# Binding a nanobody to the loops and helices of a DUF4760 protein

The site on this bacterial DUF4760 domain-containing protein posed a mixed chemical problem. It combined a stretch of exposed backbone and small hydroxyl side chains with a surface where tryptophans lay among charged residues. A binder to such a site has to cover nonpolar surface while compensating polar groups for the water they lose.

Target sequence: MQCIELIQQISALIGIWLAIYGINSWRREHVGKRQLELAEDTLAQFYEAADAIKHIRHPASTSEETDTVKRGEGESNTQFQARKNASVVFYRYNQYQELFNKIHASRYRFMAQIGKAKSKPFDDLREIVNEIEVAARTLARLWARDHFRTDEQWEKHRAQVEKYEAVFWEGIAGDDTINPQMKRVIEEIEATCSEIIAGRAKPHGFLNLKLGGRN

Starting nanobody sequence: QVQLVETGGGLVQTGGSLRLSCKASGRTFSIYIMGWFRQAPGKERDFVAKIRWPGGYTTYADSVKGRFTISRDNASNMVYLLMNNLKPEDTAVYYCAASTYFGKSGVPTEDYDYWGQGTQVTVSS

Predicted complex (target, then binder):
């Protein structure tokens, strides 16, 4: 019967279209949940990183924070004290190594799921950490008076020491460039993550197919 | 907490020398700046000298430059003020001060978190 065969063919096409829509809805919801999770986790990690950097740069320290350094063979007292004082940054950073490793891993997931253009805050954060590390390694040498052969060499580098000290310690000096950089990083990642979070907060249909679930 | 105890004050004749000592006690916080101030009767507390750590950089008030020397013994947490060629105008109560924060200039009194009780230095004619 030509009518019955036509109805059967139309029903099969409708069934295929419903299956396609169900699969597409399920894929959109699954991807959306992963993106939302990534955005929330990333934003939390960046807030933790901001607090970690404040701690790392905190201008007051304890003797426990410097106890991890032993005087080397042939190392003068001034060289030892320079390394000891600089080691505070490395001691504190080491407490957050797992956090910064997670942020580094999240960068690649962010590039893949959100977009490469949105990953700039990760690069800027890494540069902030690099600046602090460079300052600490440099001050480990430059704080030692006997690293220099003459009084002229010692006095000549004083401005350089002060420049690195402004990076090493949080903003009691007027020249702190780290806190403004960190503020910009947070604002940028907030803007990106808030867009993703707000987009996933929109109302969803109350009925979803089992395969697709929802859009 | 940091506690500061000054010693070495006393009476000395014009042209004489005196060495003040300040012992910092308290193991919890690093001390980044130690300074000496003095207060003559009826005057404000004036900056004399500071030494900062790390680096060992020193700064002196113009009135004492060349006559006074500040030094620090890292092993004992002691700071010293060697005062040579003393004059009657150096007569004052001398205070030891410490900052546990880096990045302060160490010249104004508000940069210091901890203060000693003071020791009297009297320079006679």
């Amino acid at each position: 019967m030509q009518c019955i065969e036509l109805i059967q063919q139309i029903s099969a096409l409708i069934g295929i279209w419903l299956a396609i829509y169900g699969i597409n809805s399920w894929r959109r919801e699954h991807v959306g949940k992963r993106q939302l999770e990534l955005a929330e986790d990333t934003l939390a990690q960046f807030y933790e990183a901001a607090d970690a950097i404040k701690h790392i740069r905190h201008p007051a320290s304890t003797s426990e924070e410097t106890d991890t350094v032993k005087r080397g063979e042939g190392e003068s007292n001034t060289q030892f004290q320079a390394r000891k004082n600089a080691s505070v940054v490395f001691y504190r950073y080491n407490q957050y190594q797992e956090l910064f490793n997670k942020i580094h891993a999240s960068r690649y997931r962010f590039m893949a799921q959100i977009g490469k253009a949105k990953s700039k805050p990760f690069d800027d954060l890494r540069e902030i950490v690099n600046e602090i590390e460079v300052a600490a390694r440099t001050l480990a040498r430059l704080w030692a008076r006997d690293h220099f052969r003459t009084d002229e060499q010692w006095e000549k580098h004083r401005a350089q020491v002060e420049k690195y000290e402004a990076v090493f310690w949080e903003g009691i000096a007027g020249d702190d460039t780290i806190n403004p950089q960190m503020k910009r990083v947070i604002e940028e990642i907030e803007a990106t993550c808030s867009e993703i979070i707000a987009g996933r907060a929109k109302p969803h249909g109350f009925l979803n197919l089992k395969l697709g679930g929802r859009n | 907490q940091v506690q500061l105890v000054e010693t070495g004050g006393g009476l000395v004749q014009t042209g004489g020398s005196l060495r003040l000592s300040c012992k910092a006690s308290g193991r919890t916080f690093s001390i980044y700046i130690m300074g000496w101030f003095r207060q003559a009767p009826g005057k404000e507390r004036d900056f004399v000298a500071k030494i900062r750590w790390p680096g060992g950089y020193t700064t002196y008030a113009d009135s004492v430059k060349g006559r006074f020397t500040i030094s620090r013994d890292n092993a004992s947490n002691m700071v010293y003020l060697l005062m040579n060629n003393l004059k009657p105008e150096d007569t004052a109560v001398y205070y030891c001060a410490a900052s546990t924060y880096f990045g302060k200039s160490g010249v104004p009194t508000e940069d210091y978190d901890y203060w000693g009780q003071g020791t009297q230095v009297t320079v006679s004619s």

All structures and outcomes here were computed rather than measured, with each effect judged by comparing predicted interfaces. Numbering runs sequentially along each chain and follows no antibody scheme.

In the starting model, the nanobody's first binding loop, CDR1, lay along target Ser61 and Ser63. CDR2 met helices bearing target Trp143 and Trp154, and CDR3 rested on target Pro59, Ala60 and Trp169. Each variant was made from the best design so far, called the baseline, and compared with it.

## CDR3 near target Pro59 and Ile172

The first variant changed binder glycine 103 to valine. The glycine had only grazed target Ile172 and Ala173. With this replacement, predicted affinity fell. The variant could not be placed reliably on the target, so no contacts explained the result, though a branched side chain may have crowded or strained the loop.

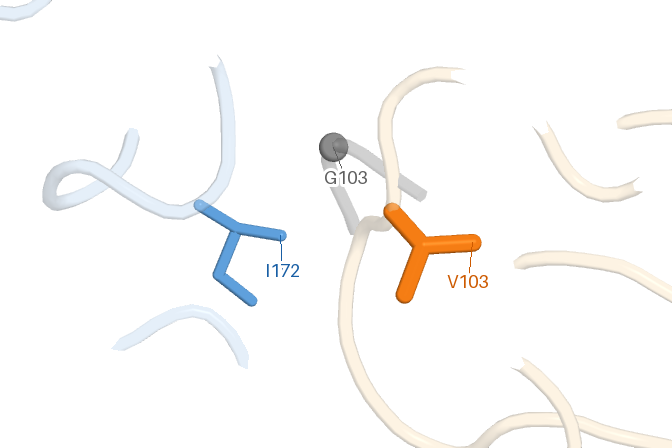
Glycine 103 to valine, overlaid on the baseline pose near target Ile172, with the old side chain gray, the new one orange and target residues blue. Throughout, dashed lines are the polar contacts of just the one model drawn; some don't hold up in repeat predictions, and the text doesn't count them.

Binder tyrosine 101 to leucine replaced a ring that lay against target Pro59 and Ala60. This was likely a setback, and tyrosine stayed. No dependable binding arrangement emerged. Aromatic rings often stack well on proline, and leucine, although hydrophobic, has no flat face to offer.

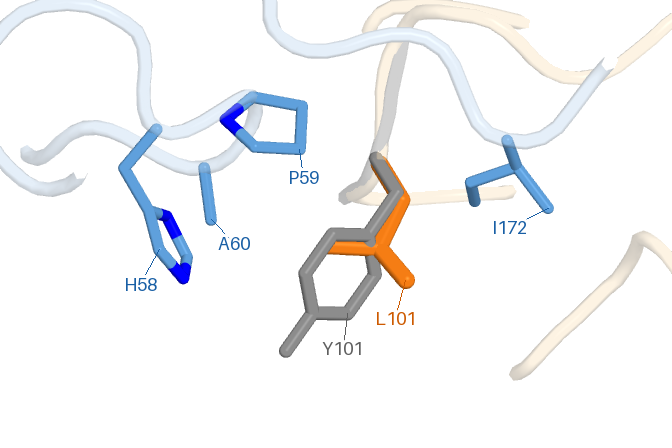
Tyrosine 101 to leucine, with target His58, Pro59, Ala60 and Ile172.

## CDR1 along target Ser61 to Asp67

Binder serine 30 to asparagine altered a residue that hydrogen-bonded to target Ser61, both backbone to backbone and through a side chain. The variant was predicted to gain a great deal of affinity and became the baseline.

Asn30 kept those bonds, packed against Ser61, and added hydrogen bonds to target Thr66 and the backbone of Thr62. Nearby, binder Thr28 formed a backbone bond with target Ser63. An amide reaches farther than a serine hydroxyl and has separate donor and acceptor groups, which probably let it tie this polar stretch more closely to CDR1.

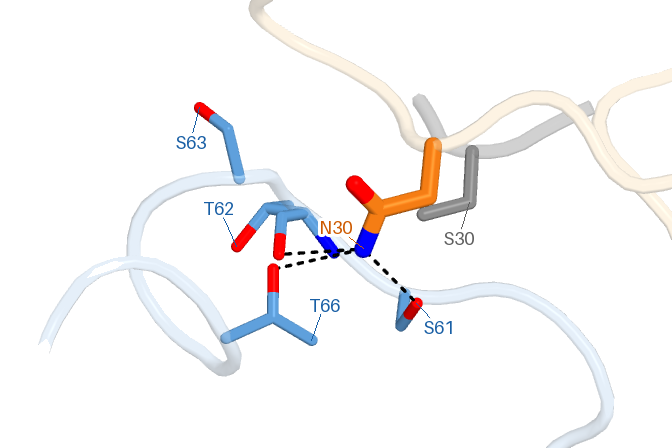
Serine 30 to asparagine, with target Ser61, Thr62, Ser63 and Thr66.

The next variant combined binder arginine 27 to asparagine with asparagine 30 to aspartate. Arg27 had made a backbone hydrogen bond to target Ser63 and a salt bridge with Asp67, while sitting near the like charge of Lys84. Asn30 had bonded to target Ser61, Thr62 and Thr66. The modelled sequence bound far more loosely and was set aside.

Its position on the target was uncertain. Asparagine cannot form a salt bridge, and aspartate lacks the amide's hydrogen-bond donor, so either replacement could have been responsible.

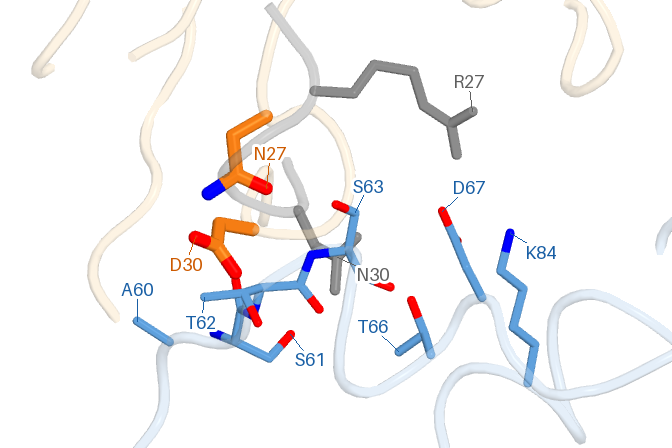
Arginine 27 to asparagine and asparagine 30 to aspartate, overlaid on the baseline pose near target Ser61, Thr66, Asp67 and Lys84.

## CDR2 and CDR3 at the target's tryptophans

In CDR2, binder tyrosine 57 to glutamine replaced a ring resting on target Trp154 and Arg158. Predicted affinity worsened, and the baseline stood.

Gln57 still touched Arg158 but no longer Trp154. Salt bridges also disappeared between binder Arg27 and target Asp67, and between binder Arg52 and target Glu165. A flexible amide probably covered the tryptophan less well than a ring did.

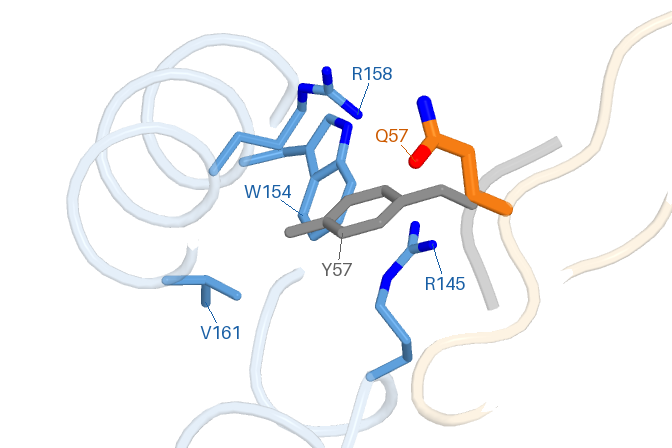
Tyrosine 57 to glutamine, with target Arg145, Trp154, Arg158 and Val161.

In CDR3, binder phenylalanine 102 to lysine changed a residue that shared a backbone hydrogen bond with target Pro59 and nestled among Pro59, Glu165, Trp169 and Ile172. The variant was computed to bind far less strongly than the baseline and had no trustworthy placement. Although Glu165 offered an opposite charge, the surroundings were largely nonpolar, and burying lysine there was probably costly.

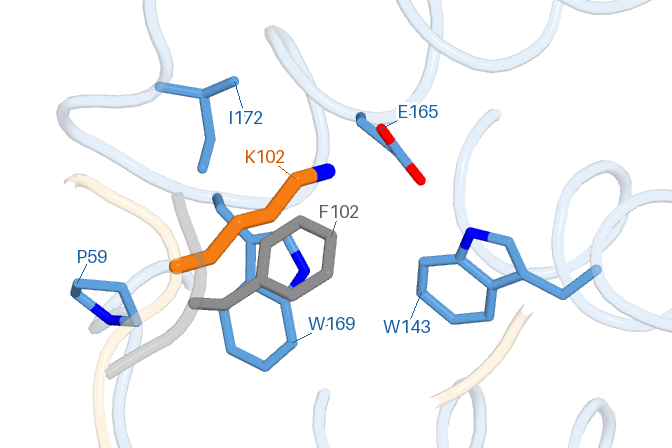
Phenylalanine 102 to lysine, overlaid on the baseline pose among target Pro59, Trp143, Glu165, Trp169 and Ile172.

Another variant paired binder phenylalanine 102 to methionine with asparagine 30 to serine, altering both that ring and the amide bonded to target Ser61, Thr62 and Thr66. When the binder carried both, its expected affinity fell sharply.

The nanobody shifted. Met102 touched only target Trp169, Ser30 held no lasting contact, and binder Arg27, Thr28 and Tyr32 each lost an interaction. Since serine at position 30 undid a large gain, methionine's own effect could not be separated.

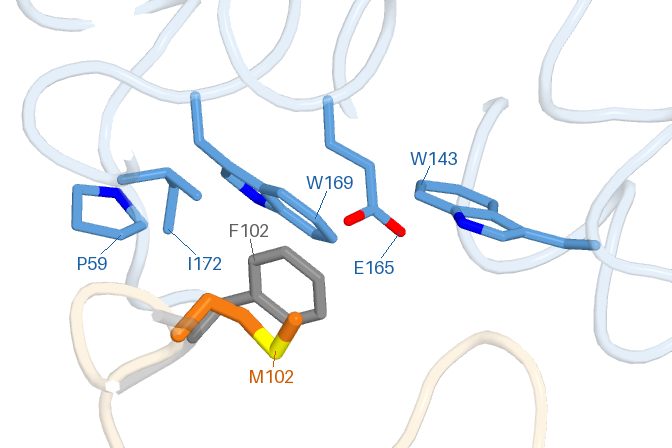
Phenylalanine 102 to methionine, with target Pro59, Trp143, Glu165, Trp169 and Ile172.

Binder threonine 100 to leucine also came with asparagine 30 to serine. Thr100, in CDR3, had just brushed target Pro59 and Ala60, while Asn30 held its network around target Ser61. The pair was likely a major setback and was dropped. No clear binding mode was found, and because losing Asn30 could have sufficed, the variant said little about leucine.

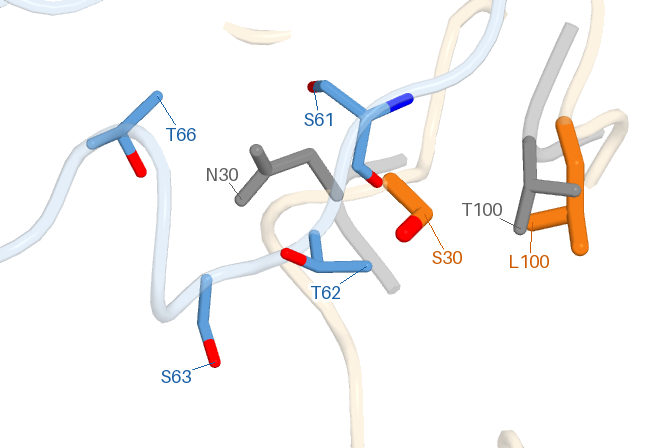
Asparagine 30 to serine and threonine 100 to leucine, overlaid on the baseline pose with target Ser61, Thr62, Ser63 and Thr66.

## CDR1 and CDR2 around target Lys84 and Asn85

Binder proline 54 to arginine replaced a compact CDR2 residue seated against target Asn85 and Trp143. The variant was predicted to lose much affinity.

The nanobody adopted a different pose, with Arg54 against target Trp154 and Arg158 and in a salt bridge with Glu155. The long, charged side chain probably did not fit the proline's seat. A new salt bridge need not repay the loss of the original arrangement.

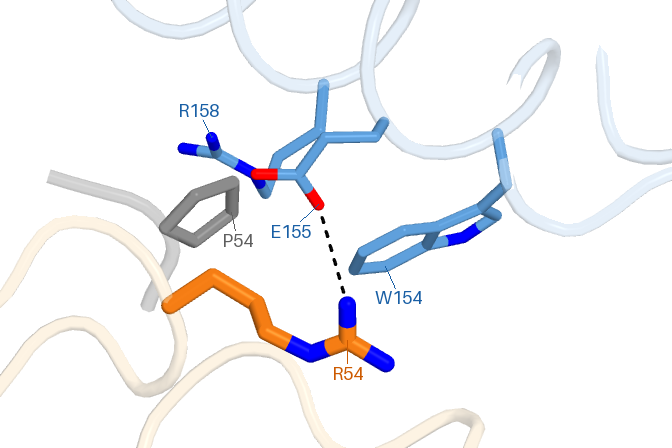
Proline 54 to arginine, with the old binder overlaid on the new pose near target Trp154, Glu155 and Arg158.

Binder arginine 27 to glutamine was combined with asparagine 30 to serine. The old residues had supplied the salt bridge to target Asp67 and hydrogen bonds between Ser61 and Thr66. This sequence bound much more loosely in the prediction, with no reliable placement. Any relief from removing a positive charge near target Lys84 was apparently outweighed, but glutamine's separate effect remained unknown.

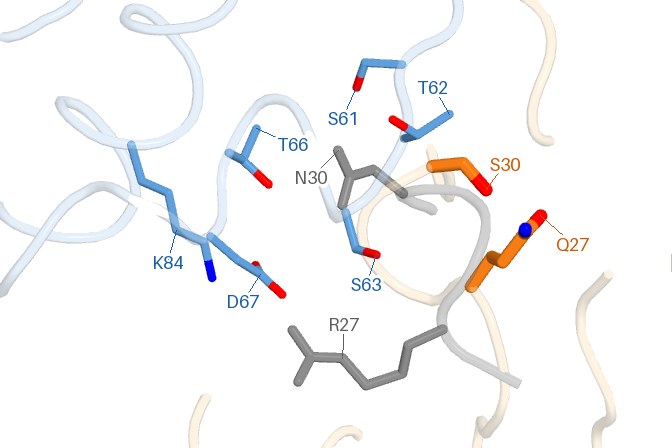
Arginine 27 to glutamine and asparagine 30 to serine, overlaid on the baseline pose near target Ser61, Thr66, Asp67 and Lys84.

Binder proline 54 to phenylalanine put an aromatic ring where proline had met target Asn85 and Trp143. Computed affinity worsened greatly, and the complex was poorly defined. Hydrophobic character was evidently not enough; the ring may have been too bulky, or the loop may have needed proline's constraint.

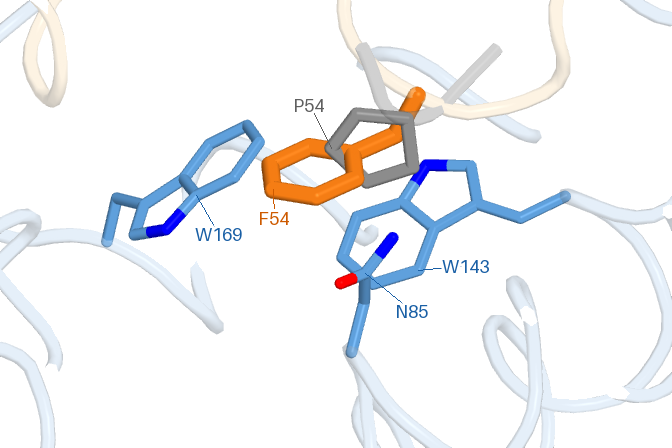
Proline 54 to phenylalanine, with target Asn85, Trp143 and Trp169.

Binder proline 54 to glycine removed the side chain from that same contact with target Asn85 and Trp143. The variant was modelled as binding far less strongly than the baseline, so proline stayed.

No convincing pose was obtained. Glycine cannot be too large, so bulk alone could not explain all the results here. More plausibly, proline both filled a small space and held CDR2 in shape by restricting its backbone.

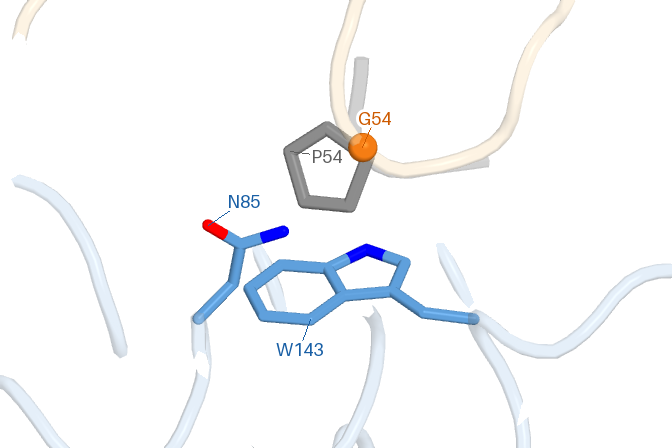
Proline 54 to glycine, overlaid on the baseline pose beside target Asn85 and Trp143.

## CDR2 along the helix bearing target Trp154

The next variant carried binder glycine 55 to proline and tyrosine 57 to tryptophan. Gly55 had scarcely reached target Trp143 and Trp154, while Tyr57 lay on Trp154 and Arg158. With both replacements, predicted affinity rose, and they joined Asn30 in the baseline.

Pro55 packed against both target tryptophans. Trp57 kept the tyrosine's partners and extended to target Val161 and Glu162, and binder Phe102 gained contact with target Trp143. Broader nonpolar coverage and a stiffer loop were both plausible reasons, and neither replacement could be credited alone.

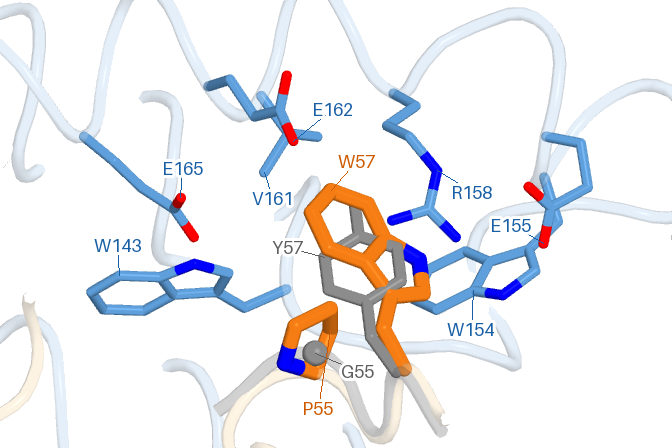
Glycine 55 to proline and tyrosine 57 to tryptophan, with target Trp143, Trp154, Arg158, Val161 and Glu162.

Binder asparagine 30 to serine was then paired with proline 55 to glycine. Asn30 had bonded to target Ser61, Thr62 and Thr66, and Pro55 had covered target Trp143 and Trp154. This was likely a large setback, and the baseline was kept.

Ser30 bonded only to Ser61, and Gly55 merely skimmed the tryptophans. Binder Trp57 gained a hydrogen bond to target Glu155 but lost its packing with Glu162. The result fitted the earlier evidence for Asn30 without isolating the contribution of Pro55.

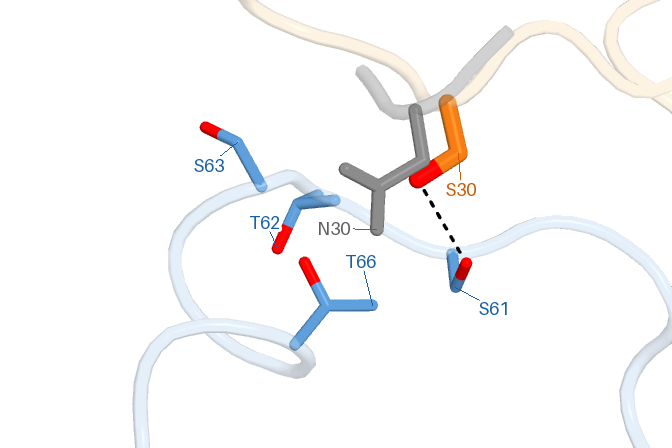
Asparagine 30 to serine, with target Ser61, Thr62, Ser63 and Thr66.

## CDR3 over target Pro59 and Ala60

Binder tyrosine 101 to asparagine exchanged the ring on target Pro59 and Ala60 for a short amide. The variant was expected to lose a great deal of affinity and was not kept. Asn101 made no persistent contact with the target. Together with the leucine result, this suggested that the position needed the reach and flat surface of an aromatic ring.

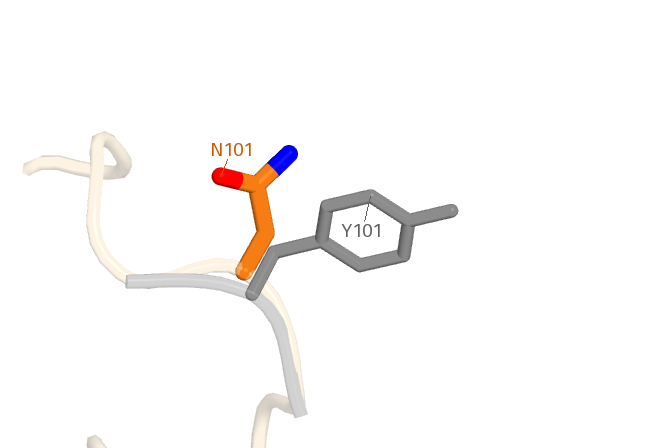
Tyrosine 101 to asparagine, with the old binder overlaid on the new pose and no target residue close enough to be drawn.

## CDR2 near target Gln81 and Asn85

Binder tryptophan 53 to serine came with tryptophan 57 to tyrosine. Trp53 had leaned on target Gln81 and Asn85, and Trp57 on target Trp154, Arg158, Val161 and Glu162. The sequence was predicted to bind more tightly and became the baseline.

Ser53 had no stable target partner, and Tyr57 kept the tryptophan's contacts except Glu162. These contacts did not explain the gain. Less bulk at position 53 may have let the loop settle, but the replacements were not tested separately.

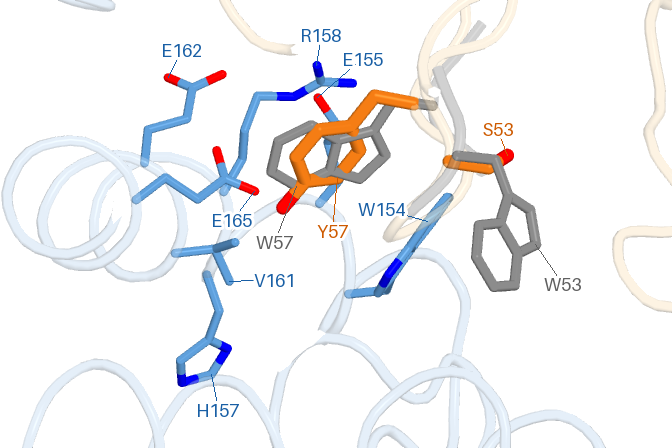
Tryptophan 53 to serine and tryptophan 57 to tyrosine, with target Trp154, Arg158, Val161 and Glu162.

Binder proline 54 to glutamate placed a negative charge where proline still met target Asn85 and Trp143. Predicted affinity worsened markedly, and proline was retained.

The nanobody moved, with Glu54 touching target Gln81 instead and binder Tyr101 losing its hold on target Pro59. As with arginine, phenylalanine and glycine, the likely cause was the loss of proline's compact, rigid shape.

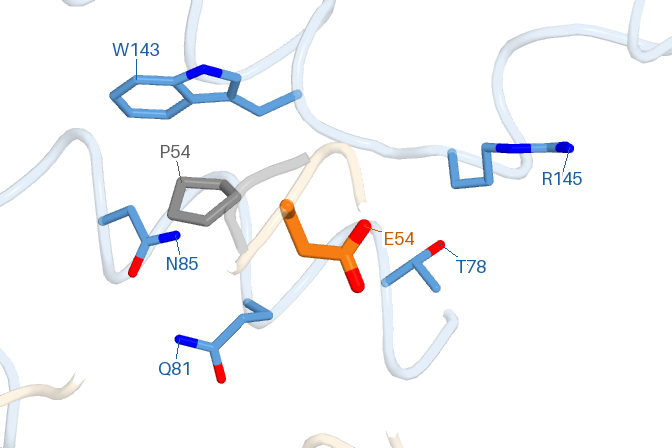
Proline 54 to glutamate, with target Thr78, Gln81, Asn85, Trp143 and Arg145.

## The whole interface

The best design carried serine 30 to asparagine, tryptophan 53 to serine and glycine 55 to proline, with position 57 back at its original tyrosine. It was predicted to bind far better than the starting nanobody, and its interface was modelled with confidence.

Final nanobody sequence: QVQLVETGGGLVQTGGSLRLSCKASGRTFNIYIMGWFRQAPGKERDFVAKIRSPPGYTTYADSVKGRFTISRDNASNMVYLLMNNLKPEDTAVYYCAASTYFGKSGVPTEDYDYWGQGTQVTVSS

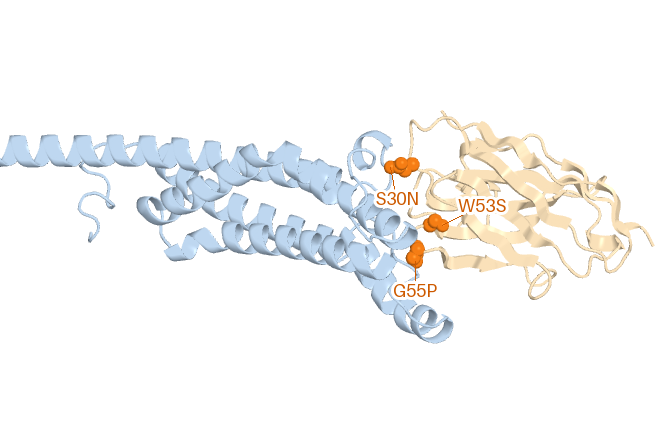
The final complex, with the target pale blue, the binder pale orange and the side chains that differ from the start as orange spheres.

Along the target's polar stretch from Ser61 to Thr66, the predictions favored backbone pairing with CDR1 and a neutral amide at binder position 30. Asn30 was the only gain traced to a single replacement. Binder Arg27 was best left in place, although it was never changed alone.

Over target Pro59, Ala60 and Trp169, the predictions favored the binder's aromatic Tyr101 and Phe102. Against the helices, they favored proline at binder position 54 and an aromatic ring at 57, while Pro55 and the small Ser53 were supported only in combination with other replacements. Binder Arg52 supplied a salt bridge to target Glu165 but was never varied.

The predictions disfavored exchanging those aromatic rings for polar, charged or aliphatic side chains, replacing Pro54, returning position 30 to serine, and putting valine at 103. Overall, they favored a binder that offered hydrogen bonds to the target's exposed backbone and rigid rings to its proline and tryptophans.